The target was a ThiS family protein from Planctomycetaceae.

Target sequence: MKIKVEYTAQVKKAAGTGAEEYDVSPGSTLQDLVKQVAESHSTALKPLLFPDSEALHPSILLFVSNEQVLWEEPLTLEPHQVVTILSPISGG

Starting minibinder sequence: HRALNEFRAIANRKLIEFAEFIVDNPDPDLWRRAHEKFQRDVRRAAREAEPASEEERRQIEQAKREFLPAGRRVLDLALAAQ

Structure prediction before any mutation:
Amino acid sequence: MKIKVEYTAQVKKAAGTGAEEYDVSPGSTLQDLVKQVAESHSTALKPLLFPDSEALHPSILLFVSNEQVLWEEPLTLEPHQVVTILSPISGG
Amino acid sequence: HRALNEFRAIANRKLIEFAEFIVDNPDPDLWRRAHEKFQRDVRRAAREAEPASEEERRQIEQAKREFLPAGRRVLDLALAAQ
């Protein structure tokens, strides 16, 4: 299934684009997708998202179809959802 | 849930606009004013929403209570990073 990812603010600068589509397997979680995003952008965006390689940076806000979600709470993705990644700062 | 979805879209766009304003304007005094504008815009969107039921009205109020702290978080993160 395809999921649209929107990049905002400092995340947009790090990603080099405002949005991308990702192919994910049915049953994939938001956490799986954000890790895939980081691997697809390993130079600039990955360090912004995962500065210590395992934990999402606390400055990152995540939204699924305009509803804020917590990184610590597993969320299975559904078709047609849009994931928004926002950071107002360049780093922690 | 048409009114709820519209409110969430408006509020999310306002939050994104505020965060992008911070990135584009490195002046904390401007950030505080932009945060106040964000709060006013989200509150106005909630007031102007046209919920179809009492349940949808409660959901919009709850969503507002989630978006306002997100704006505060954005401001606090920006101030801490200076």

Binding was never measured, and every structure and effect described here came from a model that predicts structures.

The first design was E20Y+R73I. In the starting binder, E20 on helix 1 lay against the target's A9, hydrogen-bonded to its backbone and formed a salt bridge with the target's K12. R73, on helix 3, hydrogen-bonded to the backbone of the target's P58. Predicted binding was greatly reduced, and the model could not place the binder with confidence. Tyrosine has no negative charge to offer a lysine, and isoleucine has no side-chain donor for a backbone carbonyl, so either mutation could have been responsible.

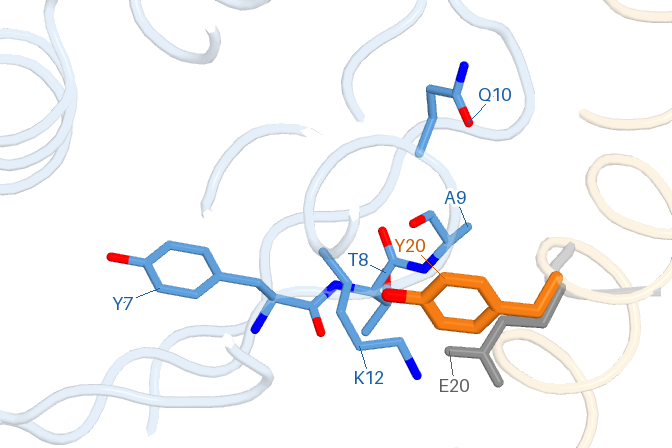
E20Y laid onto the earlier design's pose near the target's T8, A9 and K12, with the old side chain gray, the new one orange and target residues blue. Each close-up shows one of several predicted models, with close polar atoms joined by dashes; the text goes by what most predictions agree on, which may be fewer bonds.

A19V+V23D changed neighboring turns of helix 1, where A19 rested on the target's L86 and V23 on the target's A9 and Q10. This design was far less likely to bind, by the model, and had no reliable pose. A branched valine may have crowded L86, or aspartate may have been costly to shield from water where a nonpolar group had been. The paired change could not separate these possibilities.

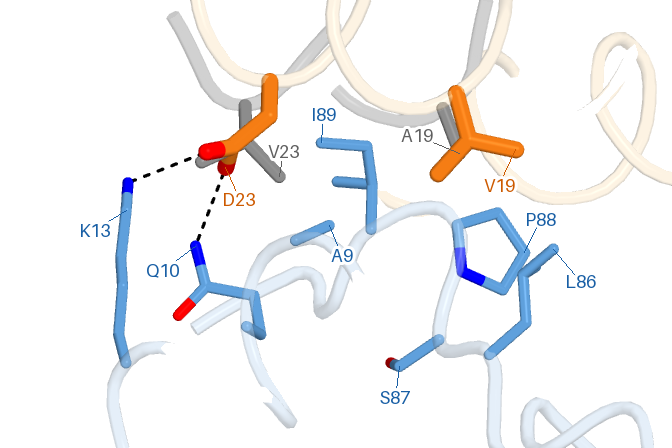
A19V+V23D, shown with the target's A9, Q10, L86 and P88.

Next came I16L, at a helix 1 residue that packed against T8 on a strand of the target. The mutation was predicted to be very harmful, and the binder's placement became uncertain. Leucine and isoleucine are equally large and similarly hydrophobic, but they branch at different carbons, which suggested that the fit against T8 depended on shape.

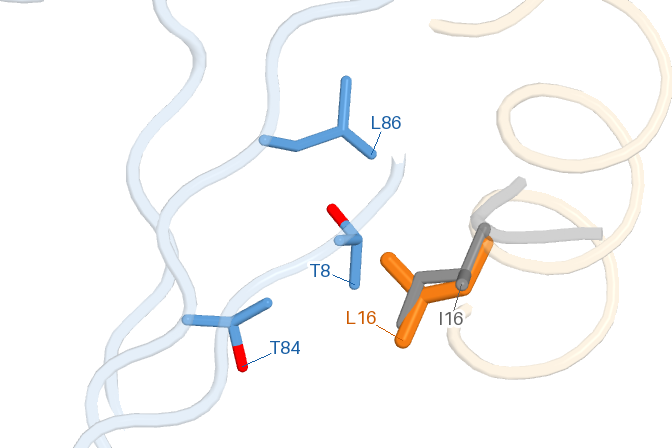
I16L beside the target's T8, T84 and L86.

P69A replaced a proline in the binder's helix 3 that had no lasting contact with the target. The result was a far better predicted binder, and it became the current lead. Alanine made no lasting contact either, so the interface did not explain the gain. Proline lacks the amide hydrogen that a helix uses for its backbone hydrogen bonds, and restoring it may have steadied the stretch leading to the binder's R73, V74 and L77, all of which met the target.

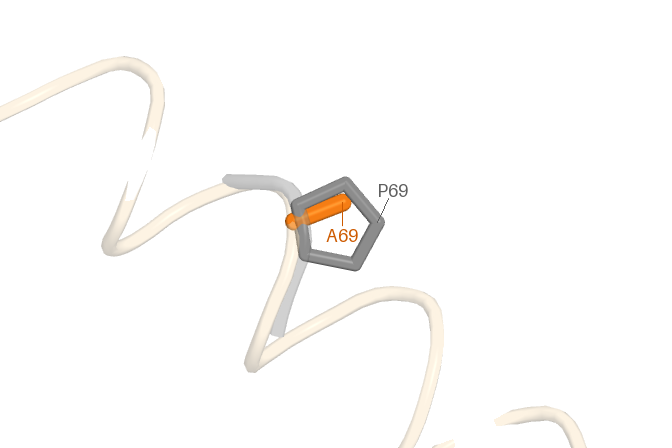
P69A, with no target residue near enough to be drawn.

With A69 in place, R73L exchanged the arginine that bonded to the target's P58 backbone for a leucine. Predicted binding fell sharply. The leucine only grazed the target's L61, and although the binder's V23 picked up the target's K13, the binder's L15 came off the target's L86. Probably a little nonpolar contact could not replace the long reach and directional hydrogen bond of arginine.

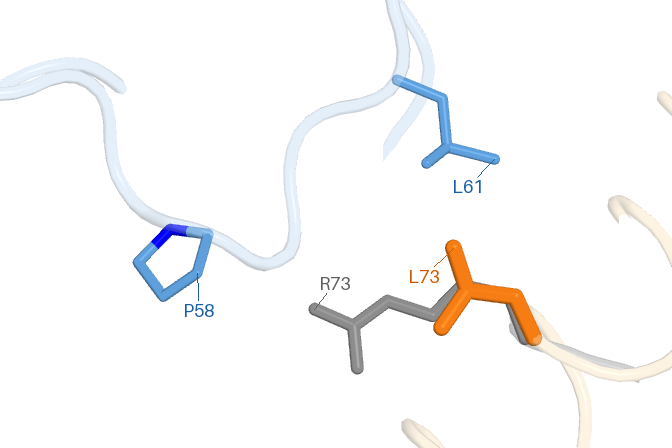
R73L with the target's P58 and L61.

A9Y+E20L altered the binder's own A9, which just brushed the target's N66, along with E20, the partner of the target's A9 and K12. The model rated this design much less likely to bind than the current lead and settled on no trustworthy pose. Leucine could keep neither the salt bridge nor the hydrogen bond, a plausible cause, although the bulky tyrosine might also have contributed.

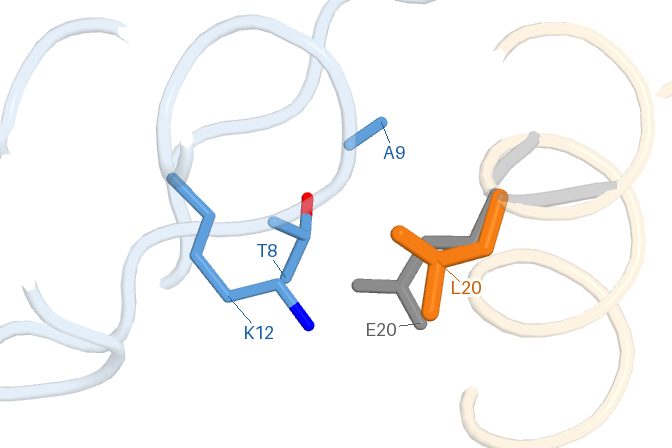
E20L superposed on the earlier design's pose, with the target's T8, A9 and K12.

In I16A+R73L, the residues replaced were the binder's contacts with the target's T8 and P58. It was a much poorer predicted binder. The new A16 scarcely reached the target's T8 and L86, while L73 packed against the target's L61 and the binder's E20 gained contact with T8. Alanine probably left the site underfilled, but R73L had already done heavy damage alone, so the cost of I16A could not be judged separately.

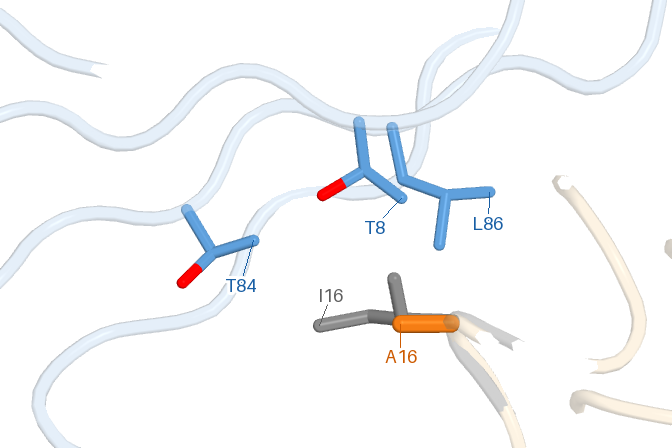
I16A and the target's T8, T84 and L86.

E20F changed only the binder glutamate that engaged the target's A9 backbone and K12. It was predicted to be severely harmful, with no dependable placement of the binder. This showed that losing E20 could be enough by itself. The site offered a backbone group and a positive charge, and a phenyl ring was presumably a poor substitute for a carboxylate that could satisfy both.

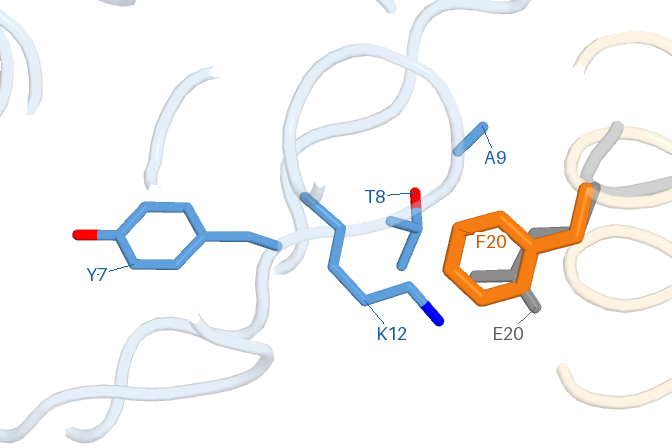
E20F overlaid on the earlier design's pose, next to the target's Y7, T8, A9 and K12.

Both mutations in F67T+R73W lay in helix 3, where F67 lightly touched the target's F63 and N66 and R73 bonded to the target's P58. Predicted binding dropped far below that of the current lead. Threonine kept no stable contact with the target, and tryptophan lay on the target's L61 without the bond to P58. The binder's V23 gained the target's P88, while its L15 lost the target's L86. Packing on L61 again seemed not to replace the arginine's bond, though removal of the F67 ring may have shared the blame.

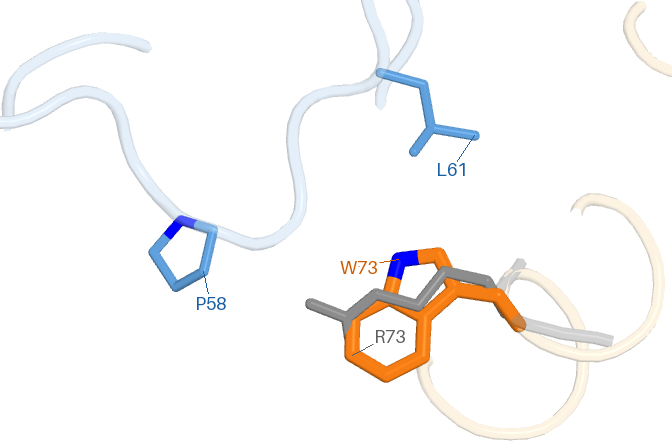
R73W alongside the target's P58 and L61.

E20R reversed the charge of the binder residue that paired with the target's K12 and bonded to the target's A9 backbone. By the model, binding became far less likely, and no convincing pose emerged. Arginine would be expected to repel the lysine. Since aromatic, aliphatic and now basic replacements had all fared badly, the simplest reading was that the site needed an acidic hydrogen-bond acceptor.

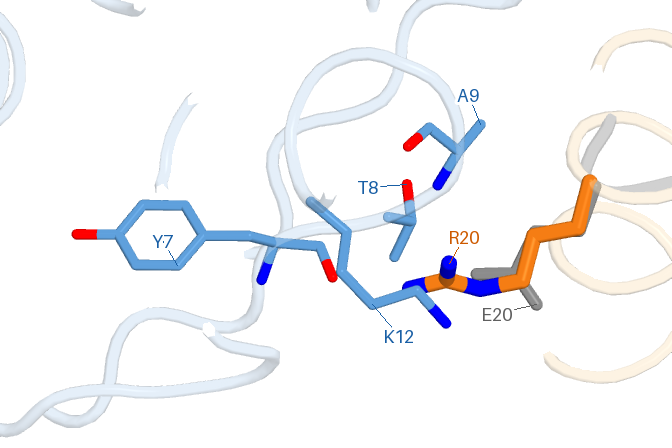
E20R placed on the earlier design's pose, with the target's T8, A9 and K12.

I22L concerned a helix 1 residue that made only glancing contact with the target's P88. This was a far poorer predicted binder than the current lead. Leucine had no persistent target contact, and the binder's L15 lost its packing on the target's L86. So faint an original contact hardly explained so large an effect; the isoleucine may have helped set the arrangement of the binder's own helices.

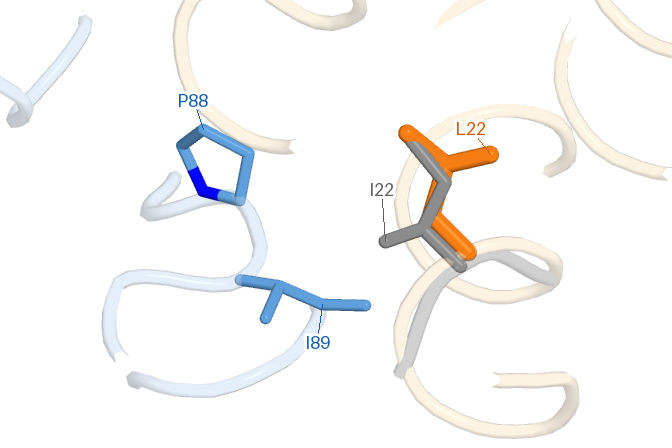
I22L near the target's P88 and I89.

I16V+F67T shortened both the binder residue on the target's T8 and the one that skimmed the target's F63 and N66. The pair was predicted to be strongly harmful. Valine still packed on T8, but threonine made no regular contact, and the binder's L15 again parted from the target's L86. Valine keeps isoleucine's branching with one carbon fewer, so the fit may have loosened. However, F67T had also been present in another poor design, and neither mutation was isolated.

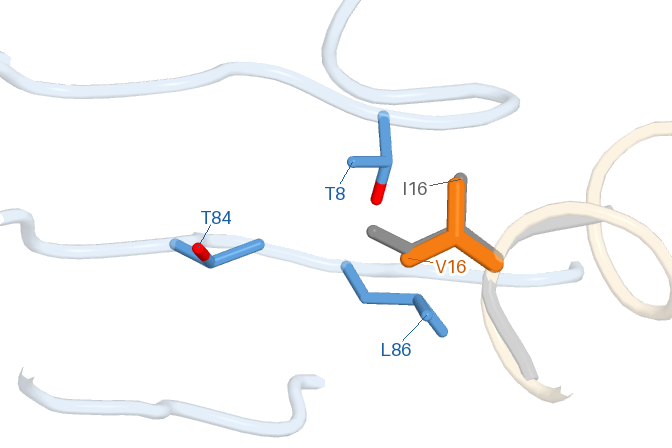
I16V with the target's T8, T84 and L86.

A70Y put a large aromatic residue in helix 3, where alanine had only just reached the target's L61 and Q68. Predicted binding was much reduced. The tyrosine nevertheless packed against the target's F63 and Q68 and hydrogen-bonded to Q68, so the contacts alone did not account for the result. Perhaps making room for the ring strained the fit elsewhere.

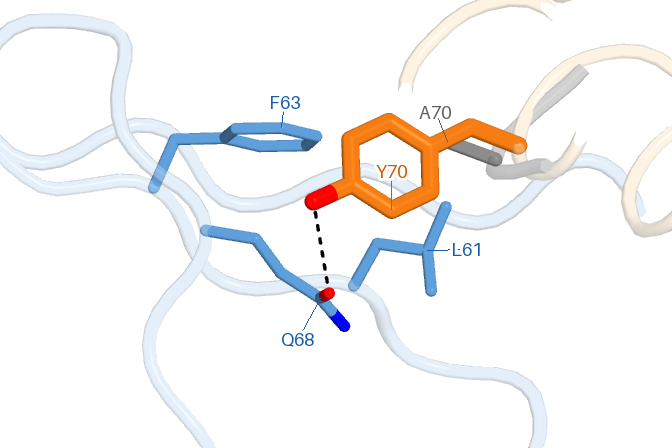
A70Y among the target's L61, F63 and Q68.

R8Q+N12L changed the early part of helix 1. There R8 lay against the target's E67 and formed a salt bridge with it, and N12 packed on and hydrogen-bonded to the target's N66. Predicted binding improved, and this design, which retained P69A, became the current lead. Q8 held E67 through a hydrogen bond, while L12 stayed on N66 and spread onto the target's F63 and T84. Covering that largely nonpolar strand surface may have outweighed the lost polar interactions, but neither mutation was tried alone, so the credit belonged to the pair.

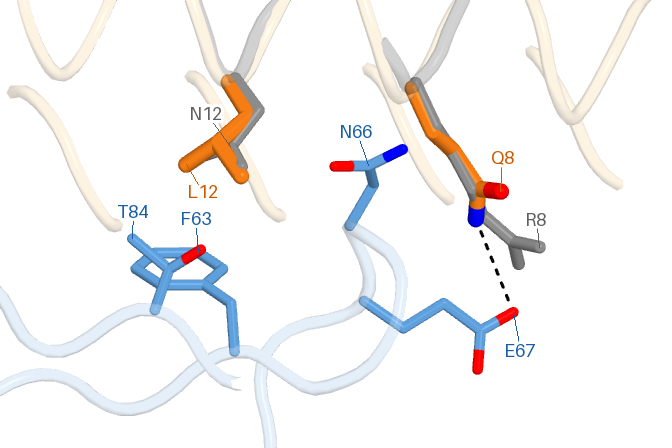
R8Q+N12L, shown with the target's F63, N66, E67 and T84.

D29A removed a charge from the binder's helix 2, at a position with no sustained target contact. The mutation was predicted to be harmless but brought no clear gain, and it was not kept. Alanine likewise stayed clear of the target, and the binder apparently did not depend on this aspartate.

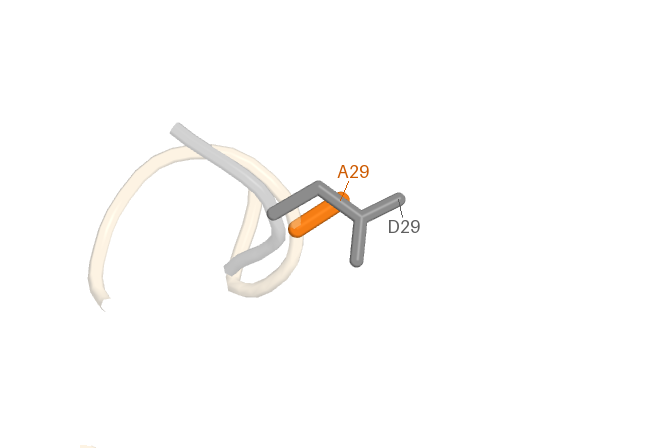
D29A, which had no target residue close enough to show.

A19I enlarged the binder alanine that sat on the target's L86. The design was much less likely to bind, by the model. Isoleucine touched both L86 and the target's P88, and the binder's I16 also reached L86, but the binder's L15 lost L86 and its E20 lost the hydrogen bond to the target's A9 backbone. The added bulk seemed to act as a wedge that shifted helix 1, consistent with the earlier result for the design containing A19V.

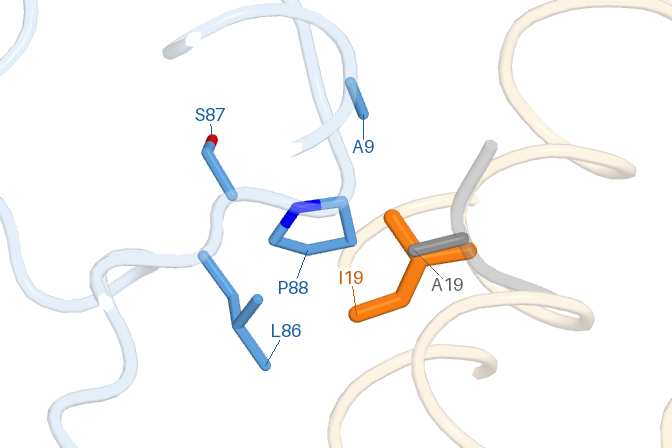
A19I with the target's A9, L86 and P88.

A9H replaced the binder's A9, which lay at the very edge of contact with the target's N66. Predicted binding was essentially unchanged, and the current lead stood. Histidine touched N66 just as lightly, suggesting a peripheral position with room for a ring. That made E20L the likelier culprit in A9Y+E20L, although tyrosine was never tested by itself.

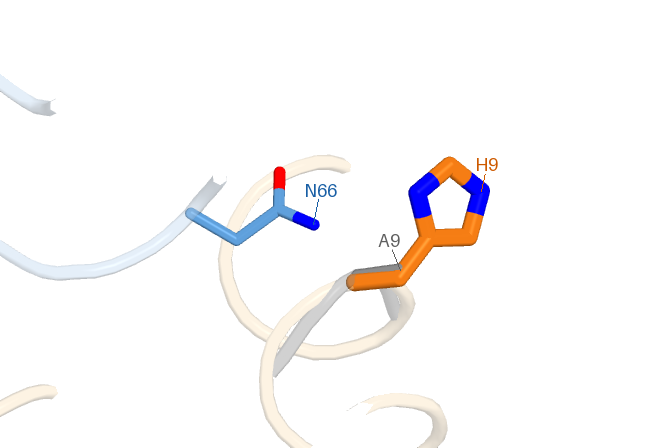
A9H next to the target's N66.

V74A trimmed a helix 3 residue that packed against the target's P88. The model predicted it to be highly harmful. Alanine still touched P88, and the binder's A19 and V23 gained contacts with the target's P88 and K13, respectively. Valine's extra methyl groups probably filled space beside the proline ring, and the small rearrangements along helix 1 did not appear to compensate for their loss.

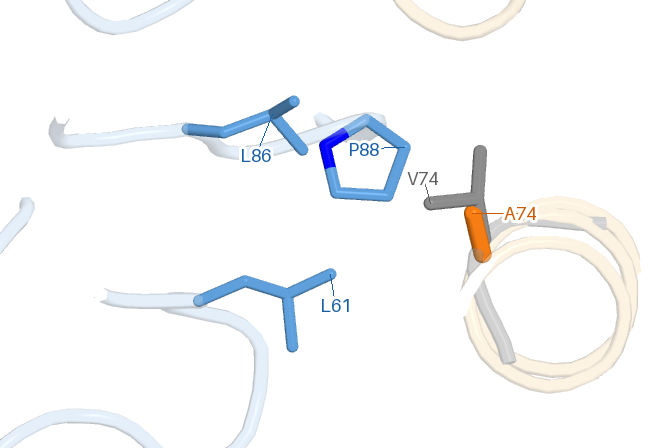
V74A with the target's L61, L86 and P88.

A19F+V23L enlarged both the binder residue on the target's L86 and the one on the target's A9 and Q10. It was a far poorer predicted binder, for which the model found no reliable docking position. Phenylalanine probably overfilled a site where isoleucine alone had been damaging. The effect of V23L stayed unknown, since position 23 was only ever changed together with position 19.

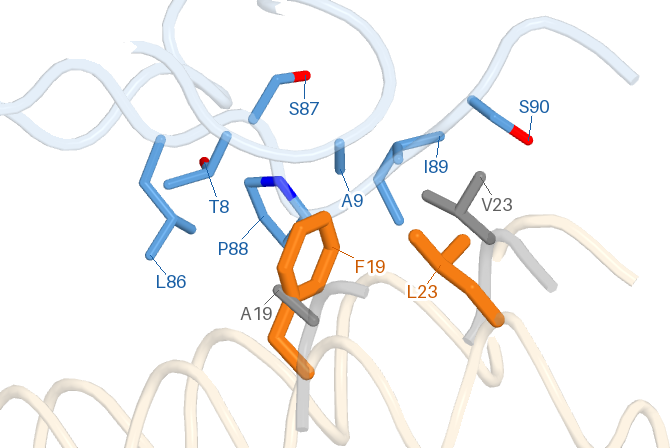
A19F+V23L, shown with the target's T8, A9, L86 and P88.

The best design overall was R8Q+N12L+P69A, a far better predicted binder than the starting sequence, with a confidently modelled interface.

Final sequence: HRALNEFQAIALRKLIEFAEFIVDNPDPDLWRRAHEKFQRDVRRAAREAEPASEEERRQIEQAKREFLAAGRRVLDLALAAQ

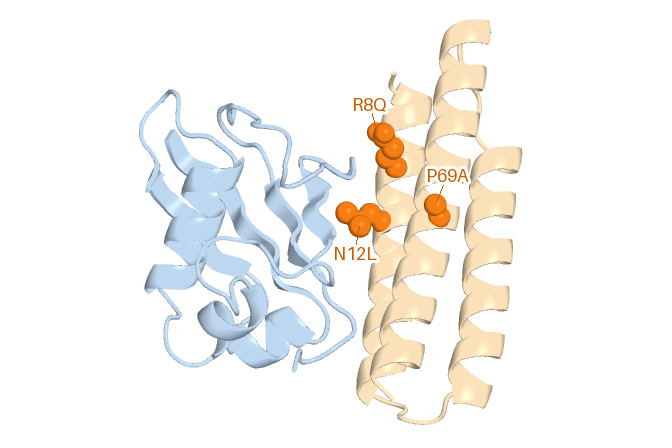
The whole final complex, with the target pale blue, the binder pale orange and the side chains of R8Q, N12L and P69A as orange spheres.

Taken together, the predictions favored a closely fitted nonpolar surface on helices 1 and 3, flanked by specific polar contacts. On helix 1, they favored L12 and L15 over the target's F63, T84 and L86, isoleucine at 16 against the target's T8, and a small alanine at 19 against L86. The binder's V23 covered the target's A9 and Q10, and its I22 was preferred to leucine despite little direct contact. On helix 3, F67 lay on the target's F63, V74 and L77 on the target's P88, and A81 on the target's I89, though L77 and A81, like L15, were never varied.

Among the polar contacts, the model favored glutamate at binder position 20 for the target's K12 and A9 backbone, and arginine at 73 for the target's P58 backbone. Glutamine at 8 was sufficient for the target's E67 when paired with L12. Away from the target, alanine was strongly preferred to proline at 69, while binder positions 9 and 29 tolerated the single changes tried. The changes to avoid, by these predictions, were replacing E20 or R73, adding bulk at 19 or 70, shrinking V74 and reshaping I16 or I22, even where the new side chain made more contact with the target.